User: The target is the arginine biosynthesis bifunctional protein ArgJ from Alphaproteobacteria: MLNLAKQIVCDGEGAQKLIQVNVTGANSKKSAHKIGLAIANSPLVKTAIAGGDANWGRVVMAVGKSGEKANPDKISVCFGKTTIAEKGAVVEGYDEAPVTEHLQGREIHITVDVGLGNGKSTVWTCDLTHGYIEINADYRS
The starting design is an 84-residue minibinder: SFFRILIDELKTVRKVREKVINRLKSERIRRIVRESTEPLFKRLDSIYNQFLKLGSYDAALMDRFEEALFKILLIHAAGEAAEQ

Structure prediction before any mutation:
Amino acid sequence: MLNLAKQIVCDGEGAQKLIQVNVTGANSKKSAHKIGLAIANSPLVKTAIAGGDANWGRVVMAVGKSGEKANPDKISVCFGKTTIAEKGAVVEGYDEAPVTEHLQGREIHITVDVGLGNGKSTVWTCDLTHGYIEINADYRS
Amino acid sequence: SFFRILIDELKTVRKVREKVINRLKSERIRRIVRESTEPLFKRLDSIYNQFLKLGSYDAALMDRFEEALFKILLIHAAGEAAEQ
Repeated sequence: MLNLAKQIVCDGEGAQKLIQVNVTGANSKKSAHKIGLAIANSPLVKTAIAGGDANWGRVVMAVGKSGEKANPDKISVCFGKTTIAEKGAVVEGYDEAPVTEHLQGREIHITVDVGLGNGKSTVWTCDLTHGYIEINADYRS
Repeated sequence: SFFRILIDELKTVRKVREKVINRLKSERIRRIVRESTEPLFKRLDSIYNQFLKLGSYDAALMDRFEEALFKILLIHAAGEAAEQ
């Protein structure tokens, strides 16, 4: 079931990468799901991922767009296995190499801890098309 | 803090616009990118000031902030594509 759902998501729109959004620490499962959808549907998050950019700020902005209760000073964001931000600030000196390697892969994991409760949810989406992404990624160099 | 995230993203995208403009060869395209994005940056500044007054998350303001930001990124991409 899960592998089929991943295939369906990635086969649409010429997507290059599968994006898994894991939300934890929300007030409820329903809240976690709404937050997960807001992150998954953010074109700013999608373009960052497609360009290999670990833009945790855009992830936090998407949480704010969800309309769900959240305190940005309690949010942590991980890309792959690496925590990039916690308590509303970048983790000083985080190791960029494993994050860069993870973002070059075809399956990207974003984990967001809202820091409020025990609600959890997981959502899948895909990035934008490769051609558009290369143009936008150049601004980071 | 949340305001730091917003202002840092604004600073980053302004730097990106200058890098994009510096890579463009046509003065006409440079002017179009600058003139098309400037009202969007003014809109982002206005929304940021509304966030400062509100002091908290707001989904509608955040949606408008993201929309304006994404439009700037699309204009940058269109400007560079026009020179290829």
Where do they meet?

Model: The binder's first and third helices and a loop cover a largely helical target site, including hydrophobic Pro43, Leu44, Val60, Met61 and Pro72 and charged Arg58 and Lys65. All structures and binding changes here are computed predictions, not observations.

User: With glutamine in place of the binder's Glu9, phenylalanine in place of Tyr57 and glutamate in place of Leu74, should we expect improvement?

Model: Yes, improvement is expected, and this mutant becomes the current lead. Gln9 trades a salt bridge with target Arg58 for a hydrogen bond to Asn55. Phe57, in the loop, loses tyrosine's hydrogen bond to the target's Val60 backbone but adds contact with Ile75. Glu74 only grazes target Tyr132. No single swap can take the credit.

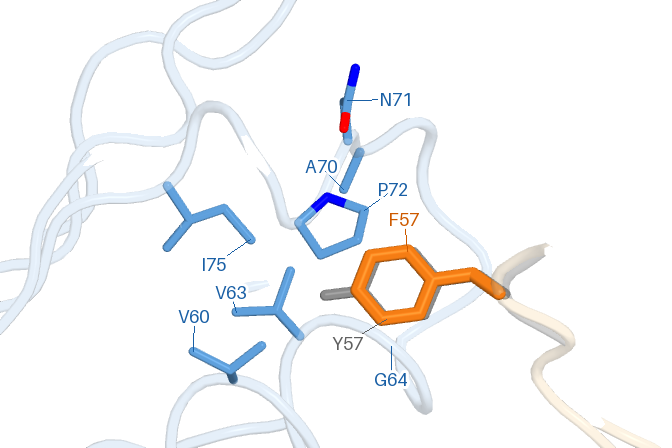
Phenylalanine (orange, new) in place of Tyr57 (gray, old), with target Val60, Pro72 and Ile75 (blue). The close-ups each come from a single predicted structure, whose polar contacts are dashed; the description keeps to bonds found in a majority of the models.

User: Would leucine in place of Phe70 make the binder better?

Model: Probably not; predicted binding is worse. The third-helix ring lies against target Pro43, Leu44, Leu128 and Tyr132. Leucine keeps only Pro43 and the binder shifts, suggesting a poorer fit to this patch.

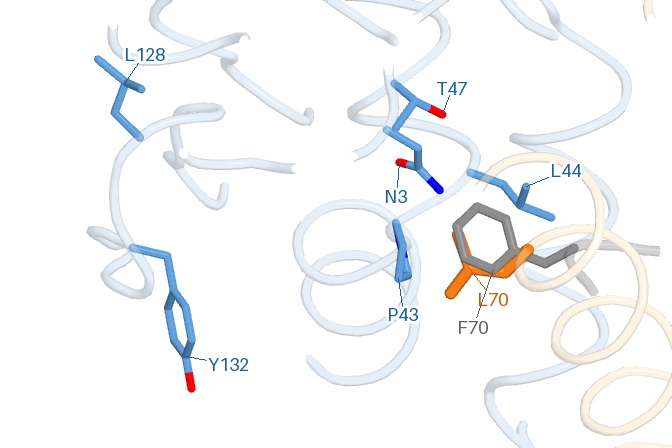
Leucine in place of Phe70, with target Pro43, Leu44, Leu128 and Tyr132.

User: Tell me whether valine in place of Ala59 improves affinity.

Model: No, predicted affinity drops. Ala59, on the third helix, nestles against target Lys65, which valine merely brushes. Binder Met62 and Phe70 also lose target Gly64 and Leu128, respectively. A branched side chain may fit badly here.

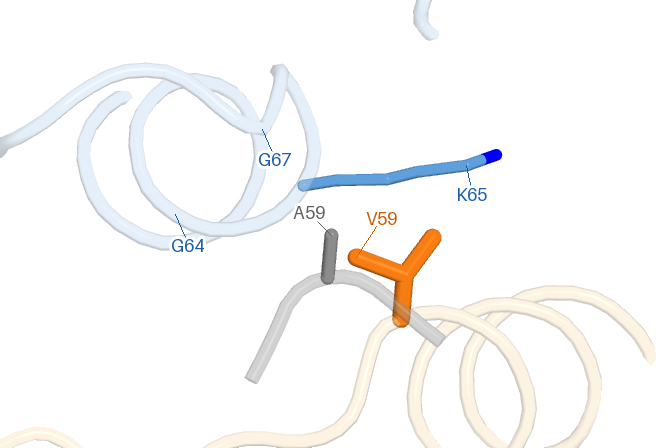
Valine in place of Ala59, with target Gly64, Lys65 and Gly67.

User: Is tryptophan in place of Met62, with lysine in place of Glu74, an upgrade over the current lead?

Model: No, it's a large predicted downgrade, with no reliable binding arrangement. Met62 fits against target Met61, Gly64 and Lys65, where a rigid double ring may be too bulky. The charge reversal at peripheral position 74 could also contribute.

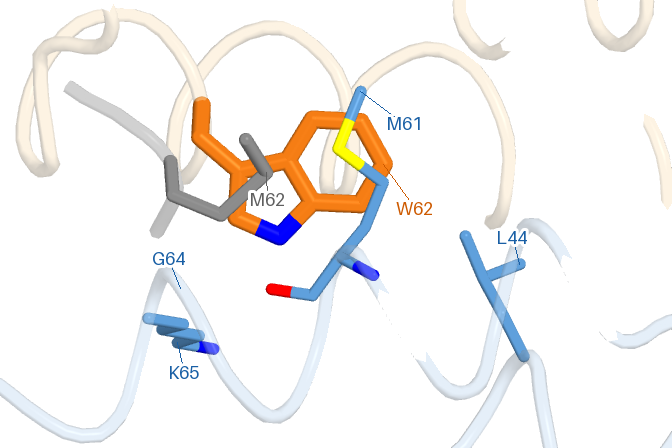
Tryptophan in place of Met62, with target Met61, Gly64 and Lys65.

User: I only have budget for mutants that improve binding. Does threonine in place of Lys15 qualify?

Model: It doesn't; predicted binding is flat. Neither residue at this first-helix position makes lasting contact with the target. Lys15 stays.

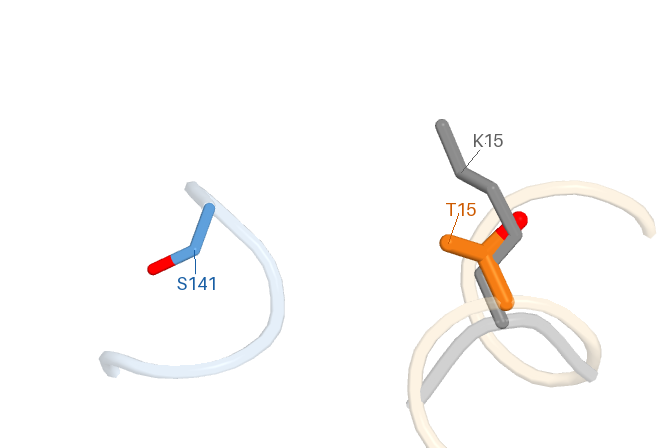
Threonine in place of Lys15, with target Ser141.

User: If we introduced glutamine in place of Phe2, glutamate in place of Phe57 and arginine in place of Glu74, should we expect improvement?

Model: No, expect a steep decline, and the binder cannot be placed with confidence. Both rings cover target Pro72, and Phe57 also meets Gly64, Ala70 and Ile75. Polar replacements probably suit that nonpolar surface poorly, though the three effects can't be separated.

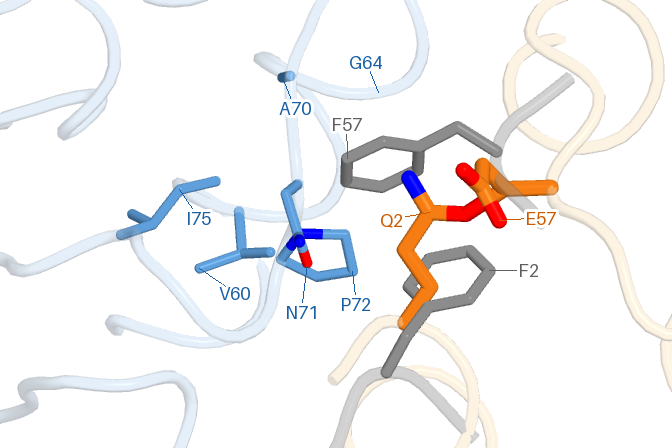
Glutamate in place of Phe57 and glutamine in place of Phe2, overlaid on the earlier pose, with target Val60, Pro72 and Ile75.

User: Would leucine in place of Phe2 make the binder better?

Model: Probably, yes; predicted binding improves, making this the current lead. Leucine keeps the first helix's contact with target Pro72. Binder Phe57 gains target Val60, while binder Ile5 loses target Met61. The smaller hydrophobe may let the loop settle closer.

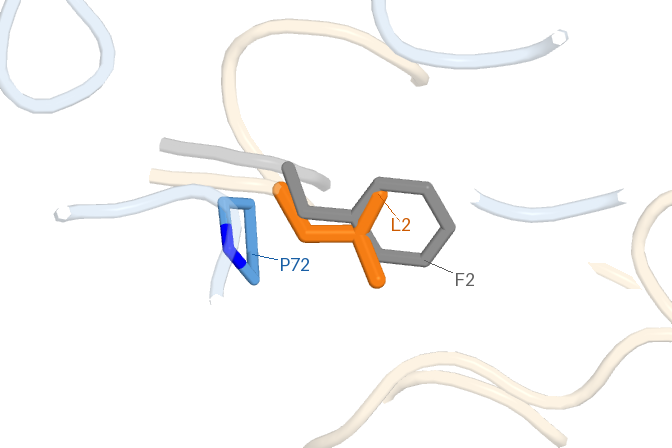
Leucine in place of Phe2, with target Pro72.

User: Does serine in place of Leu6 improve affinity?

Model: No, predicted affinity drops sharply, and no dependable pose emerges. Leu6, on the first helix, rests against target Met61, and small, polar serine probably cannot replace that greasy contact.

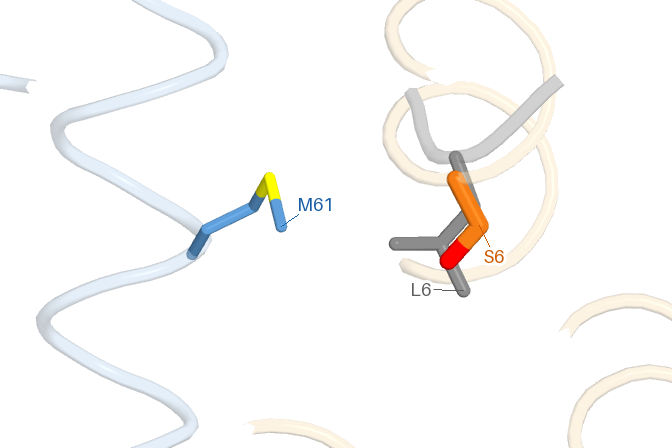
Serine in place of Leu6, with target Met61.

User: Is serine in place of Gln9, with isoleucine in place of His76, an upgrade?

Model: No, it's a major predicted downgrade. Serine loses glutamine's hydrogen bond to target Asn55 and hardly reaches Met61. Isoleucine gives up a faint touch on target Tyr139, and binder Ala59 loses target Lys65. Shorter reach at position 9 is a plausible but unproven cause.

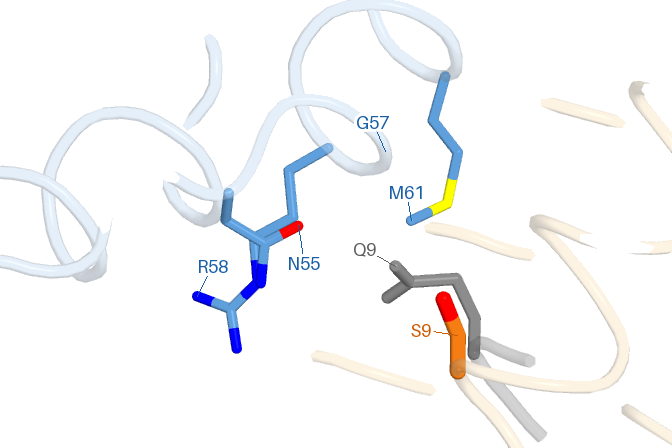
Serine in place of Gln9, with target Asn55, Arg58 and Met61.

User: Does glutamine in place of Phe70, with isoleucine in place of Leu73, qualify for my budget?

Model: It doesn't; computed binding is flat, so neither is kept. Gln70 loses target Tyr132 but holds Pro43 and Leu44, while position 73 makes only glancing contacts either way. Leucine at 70 loses target Leu44, so covering that residue may matter more than having a ring.

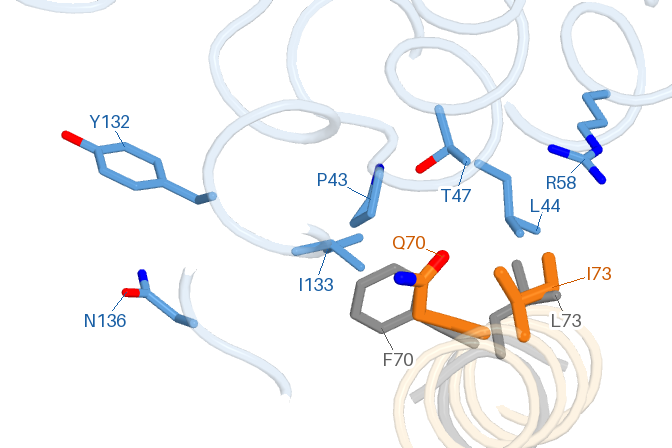
Glutamine in place of Phe70 and isoleucine in place of Leu73, with target Pro43, Leu44, Thr47 and Tyr132.

User: With leucine in place of Ala59, glutamine in place of Glu66 and arginine in place of Ala77, should we expect improvement?

Model: No, expect a large decline, without a trustworthy pose. These third-helix swaps remove the charge behind Glu66's salt bridge to target Lys65 and add bulk where alanines meet target Lys65 and Ile135. Any of them could hurt.

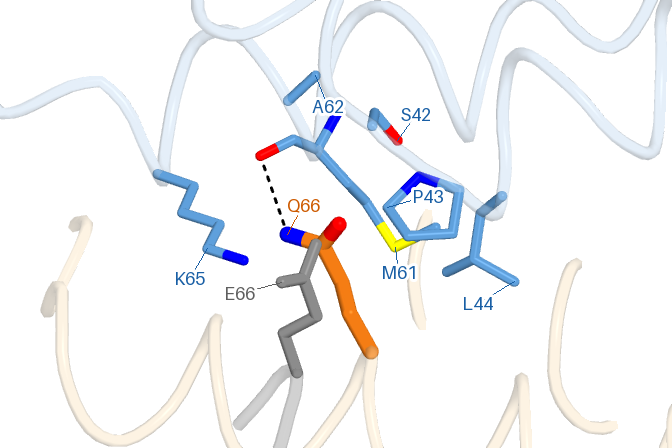
Glutamine in place of Glu66, with target Ser42, Leu44 and Lys65.

User: Would glutamate in place of Leu6, aspartate in place of Phe57 and valine in place of Leu73 make the binder better?

Model: Probably not; predicted binding is far worse and its geometry uncertain. Leu6 covers target Met61, and Phe57 the target patch around Val60 and Pro72, so burying acids there is probably costly. Leu73 only skims the target, though its share is unknown.

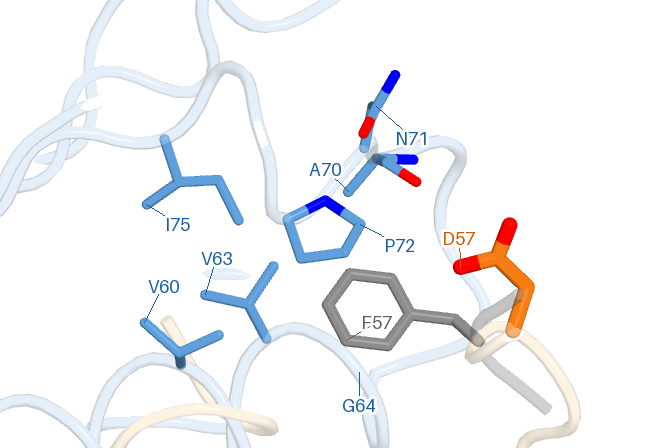
Aspartate in place of Phe57, overlaid on the earlier pose, with target Val60, Pro72 and Ile75.

User: Tell me whether leucine in place of Ala59 alone improves affinity.

Model: No, predicted affinity falls steeply. Leucine keeps target Lys65 and adds Gly67, but binder Phe57 loses target Val60 and Ile75, and binder Met62 loses target Gly64. As with valine, extra bulk seems to disturb neighbouring contacts. This swap alone could explain the decline of the triple mutant containing it.

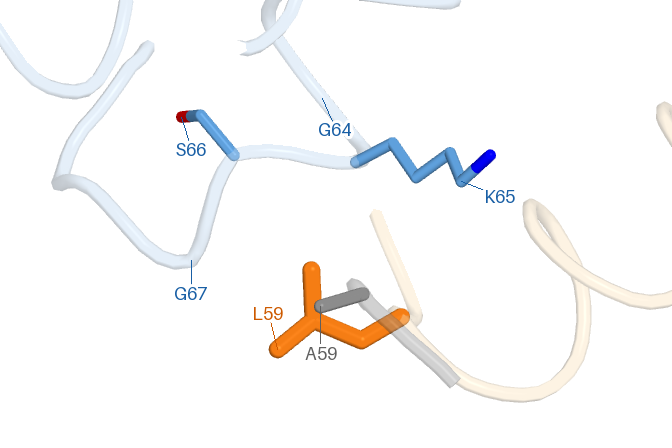
Leucine in place of Ala59, with target Gly64, Lys65 and Gly67.

User: Is leucine in place of Ile5, with valine in place of Leu69, an upgrade?

Model: No, it's a large modelled downgrade. Leu5 keeps target Trp56, Gly57 and Val60 and adds Met61, which binder Leu6 loses. Val69 still meets target Leu44. Leu5 may displace its neighbour, but shortening position 69 could also matter.

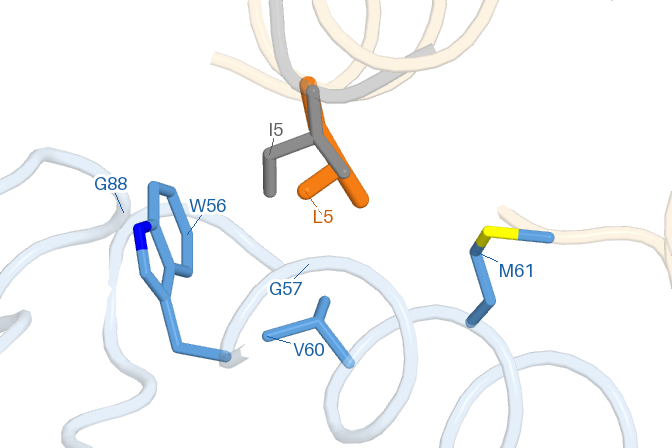
Leucine in place of Ile5, with target Trp56, Gly57, Val60 and Met61.

User: Does valine in place of Ile5, with glutamate in place of Asp63, earn a share of my budget?

Model: It doesn't; predicted binding is level, and the current lead stands. Valine keeps isoleucine's partners. Glu63, on the third helix, touches target Lys65 without aspartate's salt bridge, while binder Glu66 gains packing against that lysine.

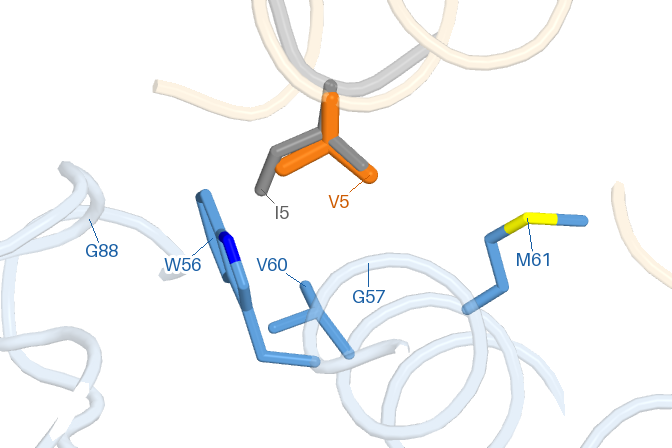
Valine in place of Ile5, with target Trp56, Gly57 and Val60.

User: If we introduced leucine in place of His76, should we expect improvement?

Model: No, expect no meaningful change. The binder shifts and loses a light third-helix touch on target Tyr139, which apparently contributes little. His76 stays.

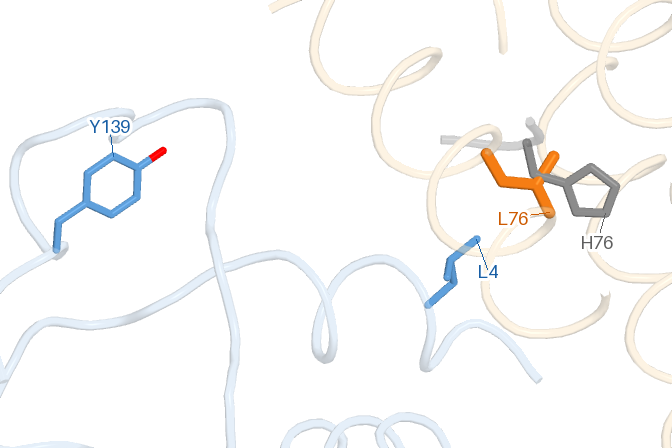
Leucine in place of His76, with target Leu4 and Tyr139.

User: Would histidine in place of Leu6 make the binder better?

Model: Probably not; it looks far worse in the prediction. Histidine still meets target Met61, but the binder moves. Its Ser1 loses a backbone hydrogen bond to target Gly88, and its Ala59 and Met62 lose target Lys65. Like serine, histidine seems a poor stand-in for leucine's nonpolar shape.

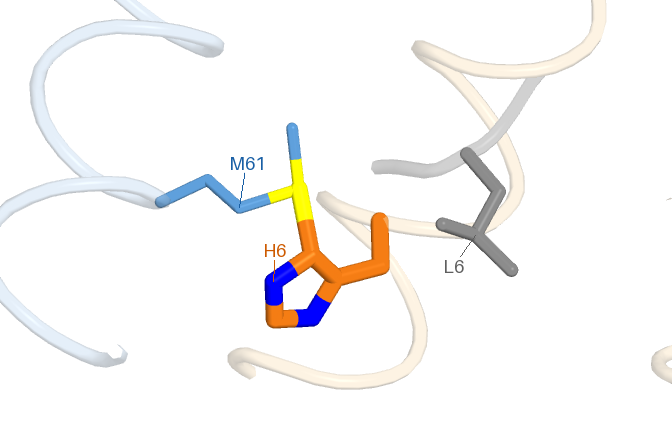
Histidine in place of Leu6, with target Met61 and the old binder overlaid on the new pose.

User: Does alanine in place of Val16, with glutamate in place of Asp63, improve affinity?

Model: Yes, predicted affinity improves, and both swaps enter the current lead. Position 16, on the first helix, has no stable target contact either way. Glu63 again gives up the salt bridge to target Lys65 as binder Glu66 packs against it, and binder Gln9 gains a hydrogen bond to target Arg58. Glu63 brings no gain alongside Val5, so Ala16 may help indirectly, but neither swap appears alone.

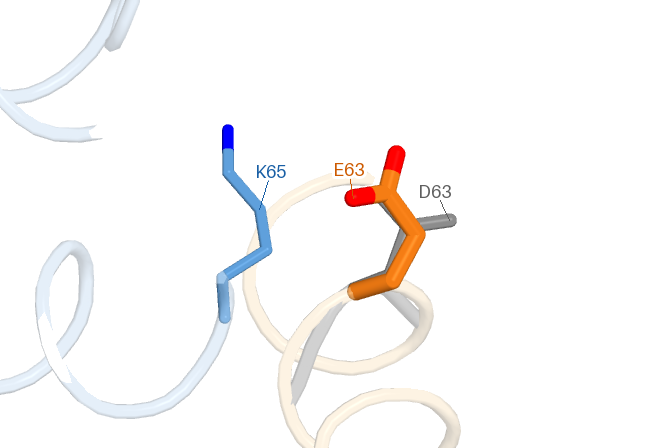
Glutamate in place of Asp63, with target Lys65.

User: Is alanine in place of the binder's Leu44 an upgrade?

Model: Yes, it's a predicted upgrade and becomes the current lead. Neither side chain at this second-helix position engages the target. Binder Glu66 gains contact with target Pro43, but the contacts don't explain how the swap helps.

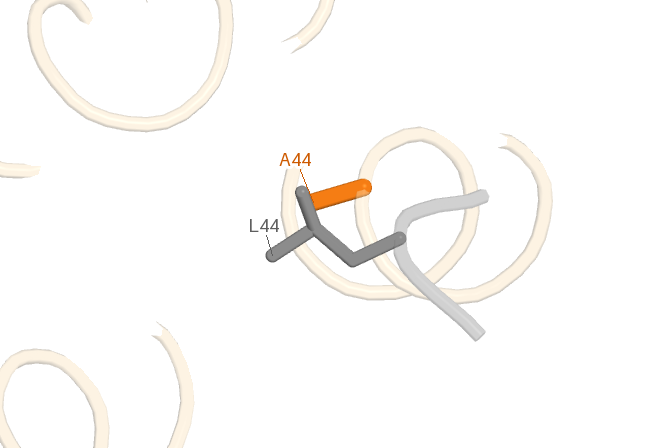
Alanine in place of binder Leu44, with no target residue near enough to draw.

User: Which design comes out best?

Model: This one, predicted to bind far better than the start: SLFRILIDQLKTVRKAREKVINRLKSERIRRIVRESTEPLFKRADSIYNQFLKLGSFDAALMERFEEALFKILEIHAAGEAAEQ
It carries Leu2, Gln9, Ala16, Ala44, Phe57, Glu63 and Glu74.

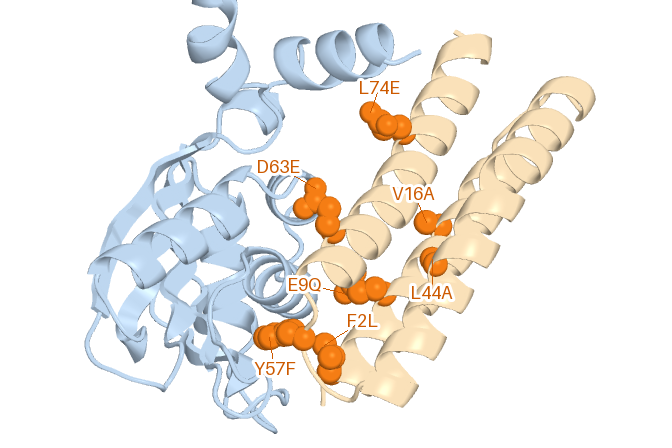
The final complex, with the target pale blue, the binder pale orange and side chains changed from the start as orange spheres.

User: What does this target want from a binder?

Model: The predictions favor closely fitted hydrophobic cover. Binder Leu6, Met62 and Phe65 surround target Met61, binder Leu2 and Phe57 cover target Pro72, and binder Ile5, perhaps replaceable by valine, lies on target Trp56, Gly57 and Val60. Binder Leu69 and Phe70 cover target Leu44, though a ring at 70 may be optional.

They also favor polar side chains with reach: binder Gln9 hydrogen-bonds to target Asn55 and Arg58, and binder Glu66 pairs with target Ser42 and Lys65. The salt bridge from binder position 63 looks dispensable, and alanine away from the interface can help, as at 44.

They argue against enlarging the binder's Ala59 or making its position 6 polar. Less firmly, since those swaps come in combinations, they disfavor acids at 57, tryptophan at 62, serine at 9, and leucine at 5 paired with valine at 69.